User: The target is a bacterial BrnT family toxin: MWDWDEEKRRSNLAKHGVDFAAIEDFEWSSALIRTDARRDYSELREAALGLIGPRVHFVAFTRRSGRIRIICLRKANGREEKLWIAERGS
The starting design is an antibody Fv: VH: EVQLVQSGAEVKKPGESLKISCKGSGYNFTDYAIGWVRQMPGKGLEWMGMIVPFYDITYYSEKFKVQVTISADKSISTAYLQWSSLKASDTAMYYCARTEIRAAIRKEYWGQGTLVTVSS VL: DIVMTQTPLSLSVTPGQPASISCRSSQSLEEPVGVDLLHWYLQKPGQSPQLLIYEASKRASGVPDRFSGSGSGTDFTLKISRVEAEDVGVYYCMQDIQLPKTFGQGTKVEIK

Backbone model:
């Protein structure tokens, strides 16, 4: 089950136009998952690029105590889309 | 209502080309990936690959990568599966499917299948 | 590729009796939040496959409650509490955690 801070959900929606609830439709089979190596956190932080509906999205999340918490959910930028296409396209 | 309607049965000889179709209706075609599934006579289901129409990119199972071409024409909401040179071993039923399960819908949509028979 | 293994491959059931089908995967089907991306399909004679159970245990729209799915990780089970004549066909499990998607071999269910 996904978990999130409600204030972060509202902030993310205002900033990016994407409700965290959309994560339920995230396509894992074709997703690219990576660790964000540029951050020093007390918790594991991961990111994924994957489809929600027609568009590649970026999700950032942490793992804590058997729960996974969404930090950010947004449409992928151009660089991220190119990466996903290169790794998943023919 | 969402429908996937496939082209009719084909009888071909080895070496001939073939392009079969899967027309989607009742939804925005570019919003969903279309997968192709093969079923050889008396055998199980095999996932062949998919196309993501929004980005016009395809993914192939390694087994099928050089044997078929998957494509789409977004202007007529149609996905295609194509052979440049058929073999007798291509004799099978071919299904297209929109298998993305959305939380609000909880179902998938499959075409009726296209039987391809390749014999000399 | 993830190998999906079904047992039994064939099952003959007296009407009204339960049936149970096992599916095992060569690696975990768990996505990051712990949901198992394992789906069950029924292909009735002469028909396209139809989704029965998704995410290991959730019934698809319109599927009767005599069908239930269970299991996690690499071991999954489909149960039919009381088999009816309309349940005849071939049952497949499929993993949706990675590409290429892969099916089990199928389990043919017949009425005695």
């Amino acid at each position: 089950m996904w978990d999130w801070d409600e204030e972060k959900r509202r902030s993310n929606l205002a900033k990016h136009g994407v409700d965290f609830a959309a994560i339920e439709d995230f396509e894992w089979s074709s997703a690219l998952i990576r660790t964000d190596a540029r951050r020093d956190y007390s918790e594991l932080r991961e990111a994924a690029l994957g489809l929600i509906g027609p568009r590649v999205h970026f999700v950032a999340f942490t793992r804590r105590s058997g729960r996974i918490r969404i930090i950010c959910l947004r449409k992928a930028n151009g660089r991220e889309e190119k990466l996903w296409i290169a790794e998943r396209g023919s | 209502e969402v429908q996937l309607v496939q082209s009719g049965a084909e009888v071909k000889k080895p070496g001939e080309s073939l392009k079969i179709s899967c027309k989607g209706s009742g939804y925005n075609f570019t919003d969903y990936a279309i997968g192709w599934v093969r079923q050889m006579p008396g055998k199980g289901l095999e996932w062949m690959g998919m196309i993501v129409p929004f980005y016009d990119i395809t993914y192939y199972s390694e087994k099928f990568k050089v044997q078929v071409t998957i494509s789409a024409d977004k202007s007529i909401s149609t996905a295609y599966l194509q052979w440049s040179s058929l073999k007798a071993s291509d004799t099978a039923m071919y299904y297209c499917a929109r298998t993305e399960i959305r939380a609000a819908i909880r179902k998938e949509y499959w075409g009726q299948g296209t039987l391809v028979t390749v014999s000399s | 590729d993830i190998v999906m293994t079904q047992t039994p491959l064939s099952l003959s059931v007296t009407p009204g009796q339960p049936a149970s089908i096992s599916c095992r995967s060569s690696q975990s089907l768990e996505e990051p939040v712990g949901v198992d991306l394992l789906h069950w399909y029924l292909q009735k004679p002469g028909q396209s496959p139809q989704l029965l159970i998704y995410e290991a245990s959730k019934r698809a729209s319109g599927v009767p409650d005599r069908f239930s799915g269970s299991g996690s990780g690499t071991d999954f089970t489909l149960k039919i509490s009381r088999v009816e004549a309309e349940d005849v066909g071939v049952y497949y499990c499929m993993q949706d955690i990675q590409l290429p998607k892969t099916f089990g071999q199928g389990t043919k269910v017949e009425i005695k």
How does it sit on the toxin?

Model: All structures and binding outcomes here come from computation, not measurement. Numbering runs sequentially along each chain, with no antibody scheme.

In CDR-H2, heavy-chain Y55 lies against target L51, R55, V56, E81, W84 and I85, hydrogen bonding to E81 and the V56 backbone. Heavy-chain V52, F54 and I57 pack around it, and heavy-chain T58 hydrogen bonds to target S90. CDR-H3 meets the target's acidic D25 and E27.

In CDR-L1, light-chain E31, P32 and L37 gather around target W28, while light-chain V33 touches target W2 and I68. In CDR-L3, light-chain L99 rests on target S29 and S30, and light-chain D96 sits near target E27. This design is our initial reference, which a candidate replaces only by scoring above it.

User: What happens with heavy-chain Y55L plus light-chain L37K?

Model: Predicted binding is far weaker. Leucine lacks the ring and hydroxyl that tyrosine uses for packing and for bonding to target V56 and E81, while lysine puts a charge where leucine touched target W28. The candidate cannot be placed reliably, and either swap could be responsible.

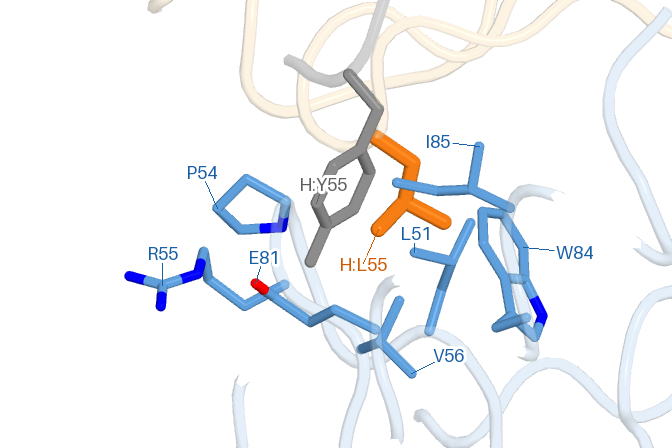
Heavy-chain Y55L is overlaid on the reference pose near target V56, E81 and W84, with the old side chain gray, the new one orange and target residues blue. In every panel, a dashed line is a polar contact in that particular model; a bond that most other predictions lack is treated as absent in the text.

User: And light-chain D96H?

Model: It scores far below the reference. Removing a negative charge near target E27 might seem helpful, yet no dependable pose emerges. The histidine ring may fit poorly in the space aspartate occupies.

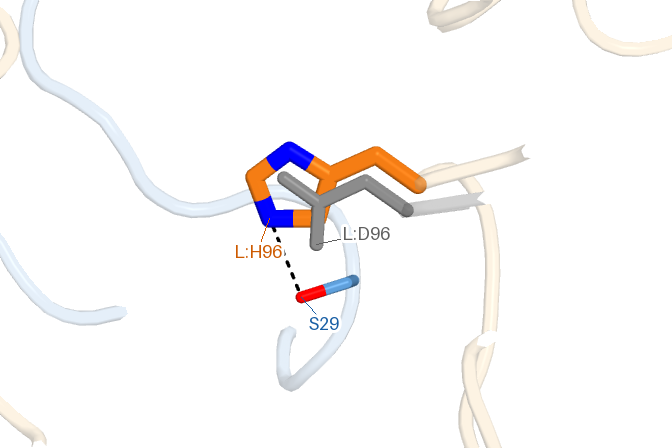
Light-chain D96H is shown beside target S29.

User: How does light-chain L99K fare?

Model: This candidate is expected to be a much weaker binder. Leucine lies against target S29 and S30 and shares a backbone hydrogen bond with S29. Lysine's placement is uncertain, but a flexible, charged chain may hold that close contact less well.

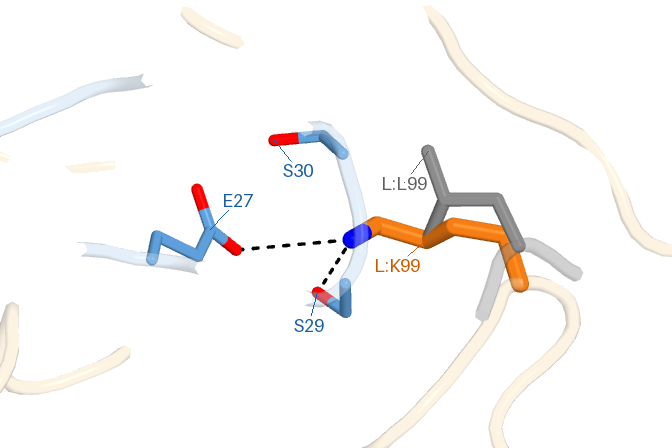
Light-chain L99K appears with target E27, S29 and S30.

User: What about heavy-chain D31L with light-chain D96L?

Model: The pair is predicted to bind far worse. Heavy-chain D31, in CDR-H1, only grazes target G53 and P54, and light-chain D96 neighbors target E27. Both swaps trade a charge for a hydrophobic group, but their effects cannot be separated, and the new contacts are unresolved.

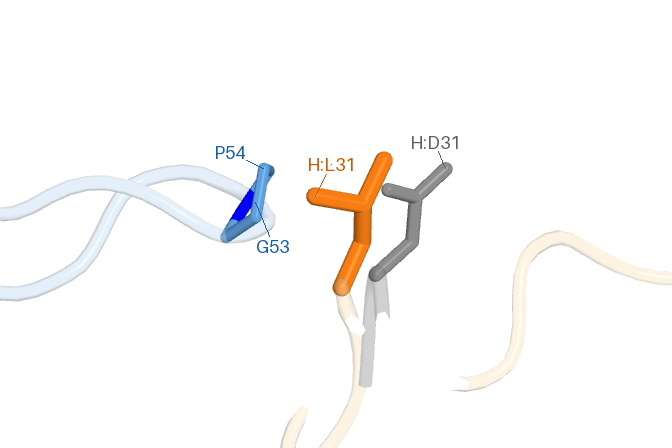
Heavy-chain D31L is laid onto the reference pose beside target G53 and P54.

User: What does heavy-chain Y55A do alone?

Model: Predicted binding is sharply reduced, with no trustworthy pose. Alanine's methyl group can neither span the surface from target L51 to W84 nor supply tyrosine's hydrogen bonds. This isolated swap suggests that the tyrosine is an anchor, without telling us whether ring or hydroxyl matters more.

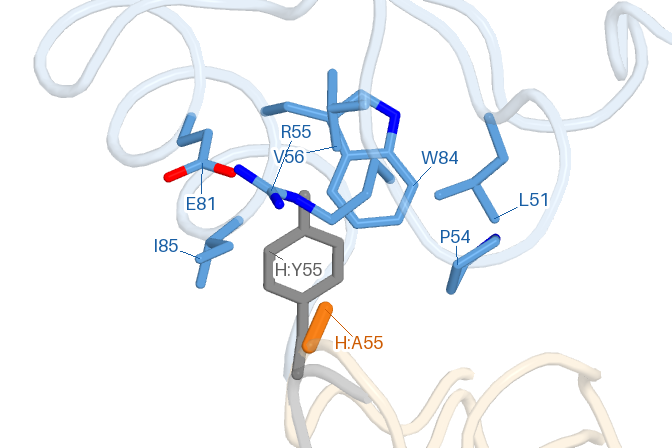
Heavy-chain Y55A is superimposed on the reference pose among target L51, V56, E81 and W84.

User: And heavy-chain Y55Q together with light-chain E31L?

Model: Together they score far below the reference. Glutamine can hydrogen bond but lacks tyrosine's broad aromatic face, and leucine replaces a glutamate resting on target W28. Losing the tyrosine could be enough, although the complex is too uncertain to clear the light-chain swap.

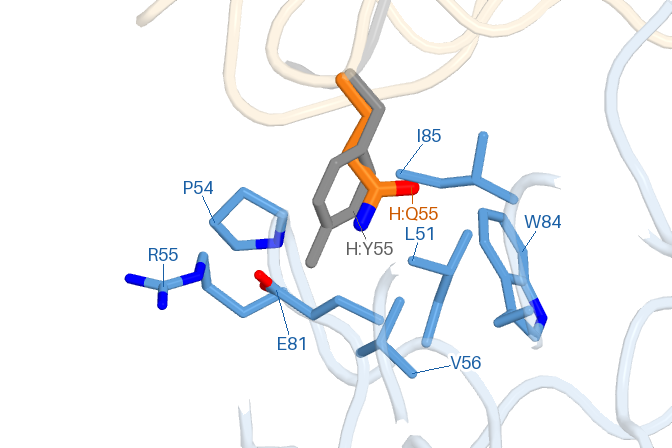
Heavy-chain Y55Q is drawn on the reference pose with target R55, V56, E81 and W84.

User: What comes of light-chain E31R?

Model: Predicted binding is essentially unchanged, so the reference stays. Arginine leans on target W28 as glutamate does, suggesting that the sign of the charge matters little here. Elsewhere, heavy-chain I101 and A104 gain contact with target D25 and E24, and light-chain D96 hydrogen bonds to target S29. Heavy-chain E100 and R102 lose their contacts with target E27 and D25.

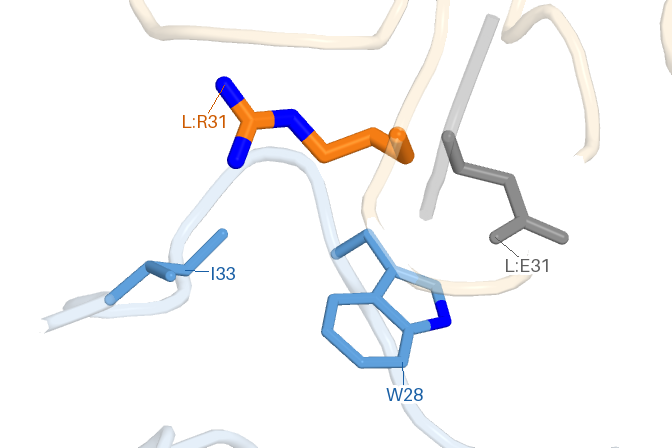
Light-chain E31R is shown with target W28 and I33.

User: How about light-chain L37Y and D96G?

Model: That combination is predicted to bind much worse, and its position on the toxin is unclear. Tyrosine may crowd target W28 where leucine fitted, while glycine near target E27 may loosen CDR-L3. Neither explanation is tested separately.

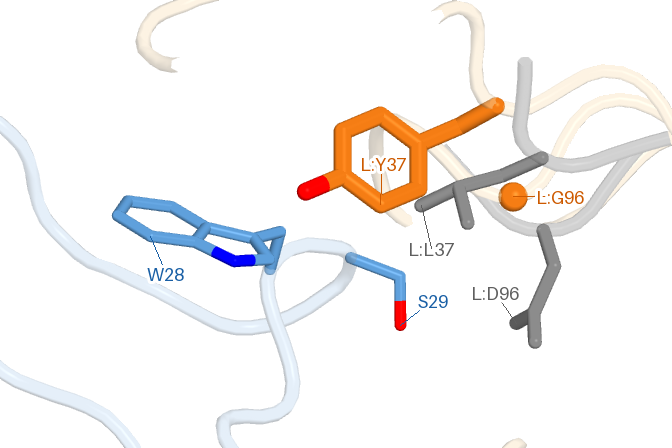
Light-chain L37Y and D96G appear beside target W28 and S29.

User: What is the effect of light-chain P32N?

Model: Predicted binding is much weaker. Proline nestles against target W28 and F61, and its backbone hydrogen bonds to target R63. Asparagine yields no reliable arrangement, plausibly because it gives up both a nonpolar surface and proline's restraint on the loop.

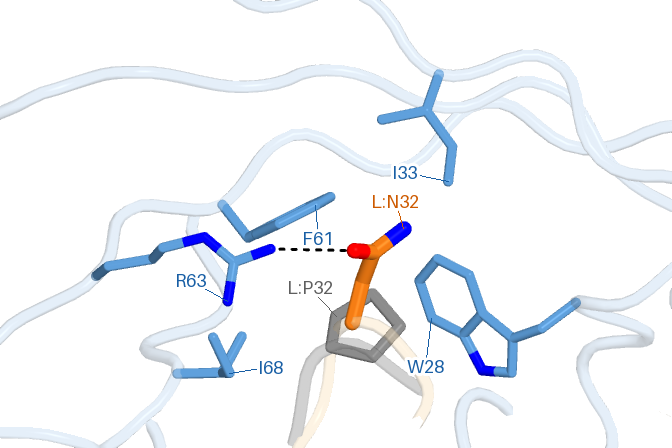
Light-chain P32N is drawn near target W28, F61 and R63.

User: And light-chain D96E?

Model: It scores far below the reference. Glutamate keeps the negative charge near target E27 but reaches one carbon farther. With histidine also faring badly, aspartate's size and geometry may matter, though the contacts do not explain why and this candidate has no settled pose.

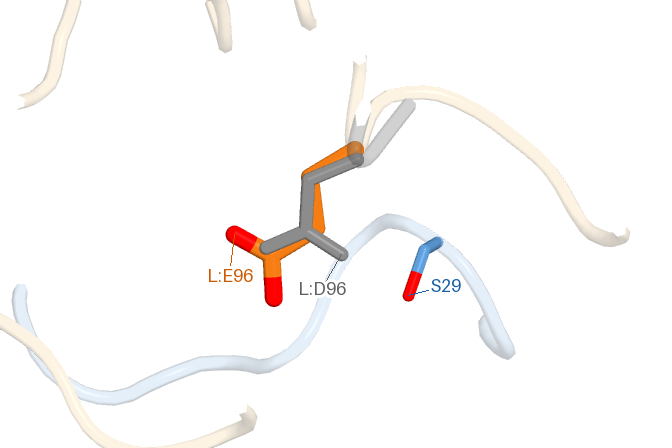
Light-chain D96E is pictured next to target S29.

User: What about heavy-chain D31Y with heavy-chain A103R?

Model: Predicted binding is improved, and both swaps enter the reference. Tyrosine packs against target P54, which aspartate only brushed, and aromatic rings often pair well with proline. Arginine keeps alanine's backbone hydrogen bond to target D25 while adding positive charge beside an acidic stretch.

Heavy-chain I57 also gains contact with target R88. Heavy-chain E100 leaves the like-charged target E27, and heavy-chain R102 loses contact with target D25. Neither swap can take the credit alone.

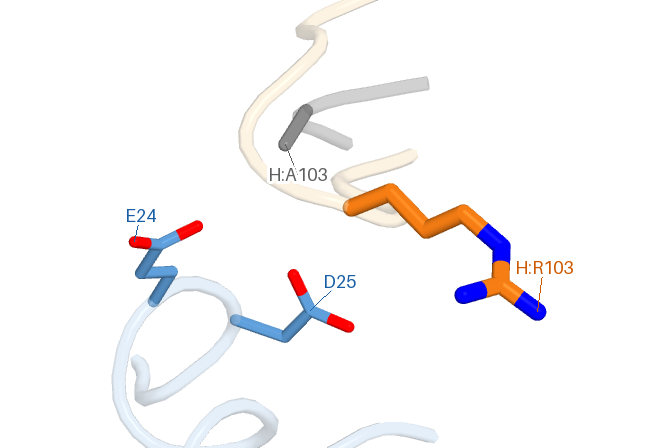
Heavy-chain A103R is shown with target E24 and D25.

User: How does light-chain K101N compare?

Model: It is expected to be a far weaker binder than the new reference. This CDR-L3 lysine scarcely reaches target S29, so direct contact does not account for the drop. Asparagine leaves the pose in doubt; perhaps lysine supports the loop's shape.

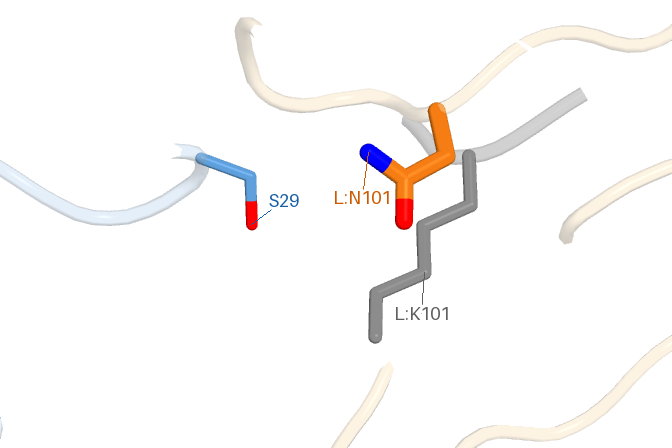
Light-chain K101N appears near target S29.

User: And light-chain K101L?

Model: Predicted binding is again greatly reduced, with no convincing placement. Neither a shorter polar residue nor a hydrophobic one substitutes for lysine, suggesting that its charge or length matters beyond its faint contact with target S29.

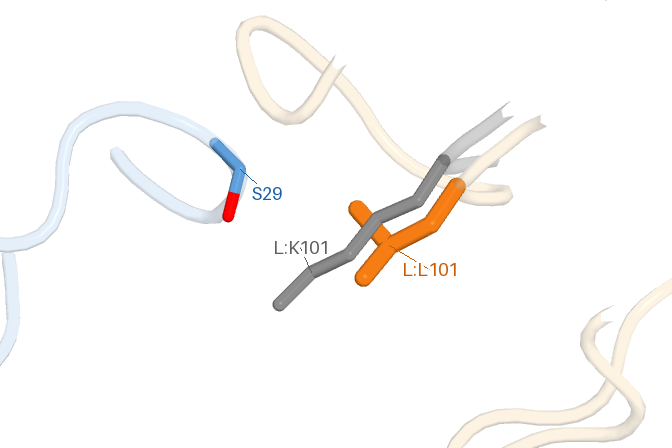
Light-chain K101L is drawn beside target S29.

User: What happens with heavy-chain I101R?

Model: This candidate is predicted to bind better and becomes the reference. Isoleucine lies against target D25; arginine keeps that contact and adds a hydrogen bond to the backbone of target E24. A long, positive hydrogen bond donor seems well suited to this acidic patch.

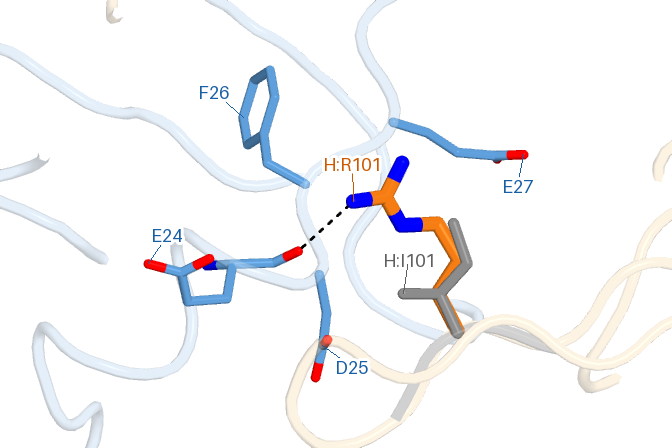
Heavy-chain I101R is shown alongside target E24, D25, F26 and E27.

User: What does heavy-chain R101L give?

Model: Predicted binding is weaker, so arginine stays. Leucine still touches target D25, but the bond to target E24 disappears, while heavy-chain I57 picks up contact with target I85. Both leucine and isoleucine trail arginine, which suggests that this position rewards more than packing.

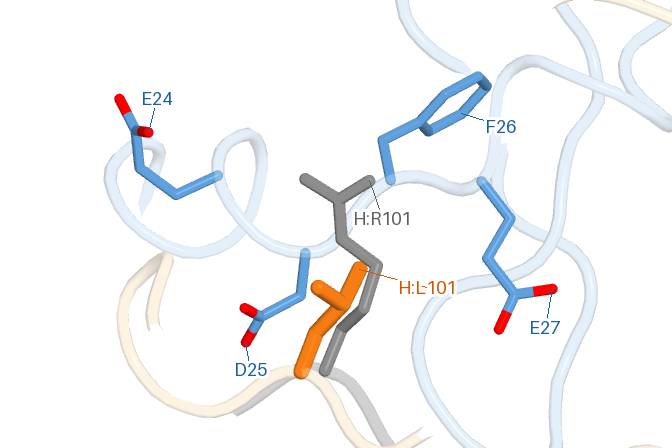
Heavy-chain R101L is pictured with target E24, D25, F26 and E27.

User: How about light-chain L99Y?

Model: It scores far below the reference. Leucine's packing against target S29 and S30 and its backbone bond to S29 give way to an uncertain complex. Tyrosine may be too bulky, and since lysine also fares badly, leucine's compact, nonpolar shape probably counts.

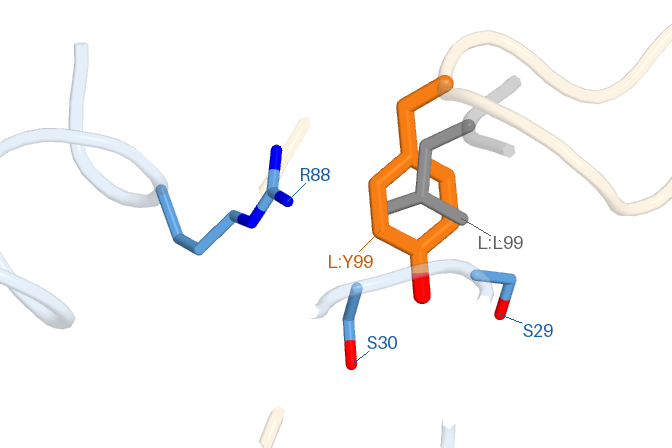
Light-chain L99Y appears with target S29, S30 and R88.

User: And light-chain V33F?

Model: It is expected to be a stronger binder, and the swap is kept. In the reference, valine touches target M1, W2 and I68. Phenylalanine gives up M1, retains the other two and reaches target I23, W28, F61 and I70. Its ring appears to fill a hydrophobic pocket that valine only partly occupies.

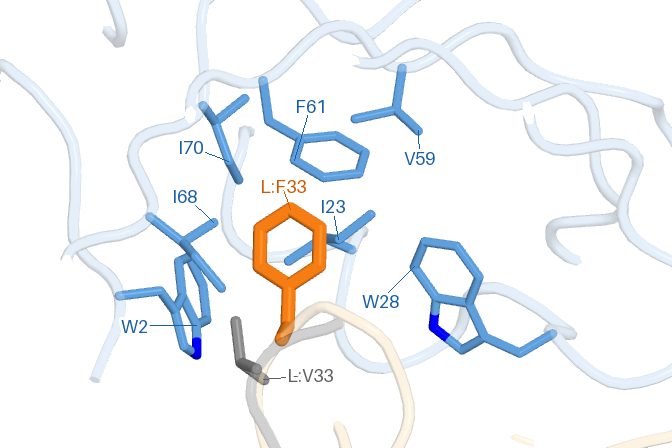
Light-chain V33F is shown among target W2, I23, W28, F61, I68 and I70.

User: Which design ranks highest overall?

Model: It carries heavy-chain D31Y, I101R and A103R with light-chain V33F: VH: EVQLVQSGAEVKKPGESLKISCKGSGYNFTYYAIGWVRQMPGKGLEWMGMIVPFYDITYYSEKFKVQVTISADKSISTAYLQWSSLKASDTAMYYCARTERRRAIRKEYWGQGTLVTVSS VL: DIVMTQTPLSLSVTPGQPASISCRSSQSLEEPFGVDLLHWYLQKPGQSPQLLIYEASKRASGVPDRFSGSGSGTDFTLKISRVEAEDVGVYYCMQDIQLPKTFGQGTKVEIK

It is predicted to bind far better than the starting design, with moderate confidence in the modelled interface.

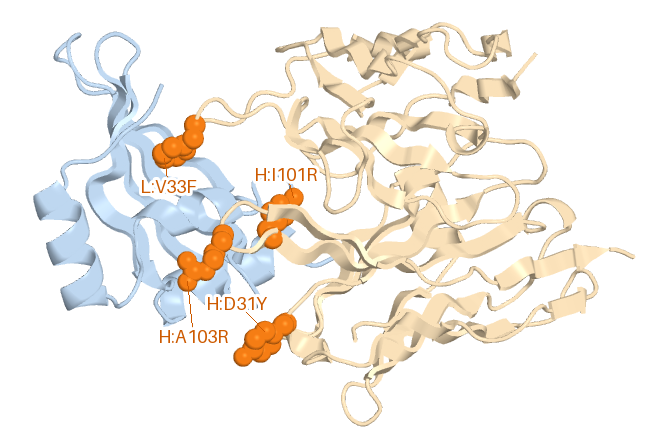
The whole final complex has the target in pale blue, the binder in pale orange and the side chains that differ from the start as orange spheres.

User: What does this target want from a binder?

Model: The predictions favor aromatic anchors on two patches. Heavy-chain Y55 covers the surface around target L51 and W84 while bonding to target V56 and E81. Light-chain F33 fills the hydrophobic site around target W28 and F61, flanked by nonpolar light-chain P32 and L37.

Along target E24, D25 and E27, they favor arginine at heavy-chain position 101. In the final model it contacts target D25 and E27 without the E24 hydrogen bond, so charge and reach may matter more than that one bond. Heavy-chain Y31 by target P54 and heavy-chain R103 by target D25 are supported only as a pair.

The predictions argue against shrinking heavy-chain Y55, replacing light-chain P32 with a flexible polar residue, or putting charge or bulk at light-chain L99. Light-chain E31 tolerates arginine, but light-chain D96 and K101 are best retained: despite their sparse contacts, every candidate that alters them has much weaker predicted binding.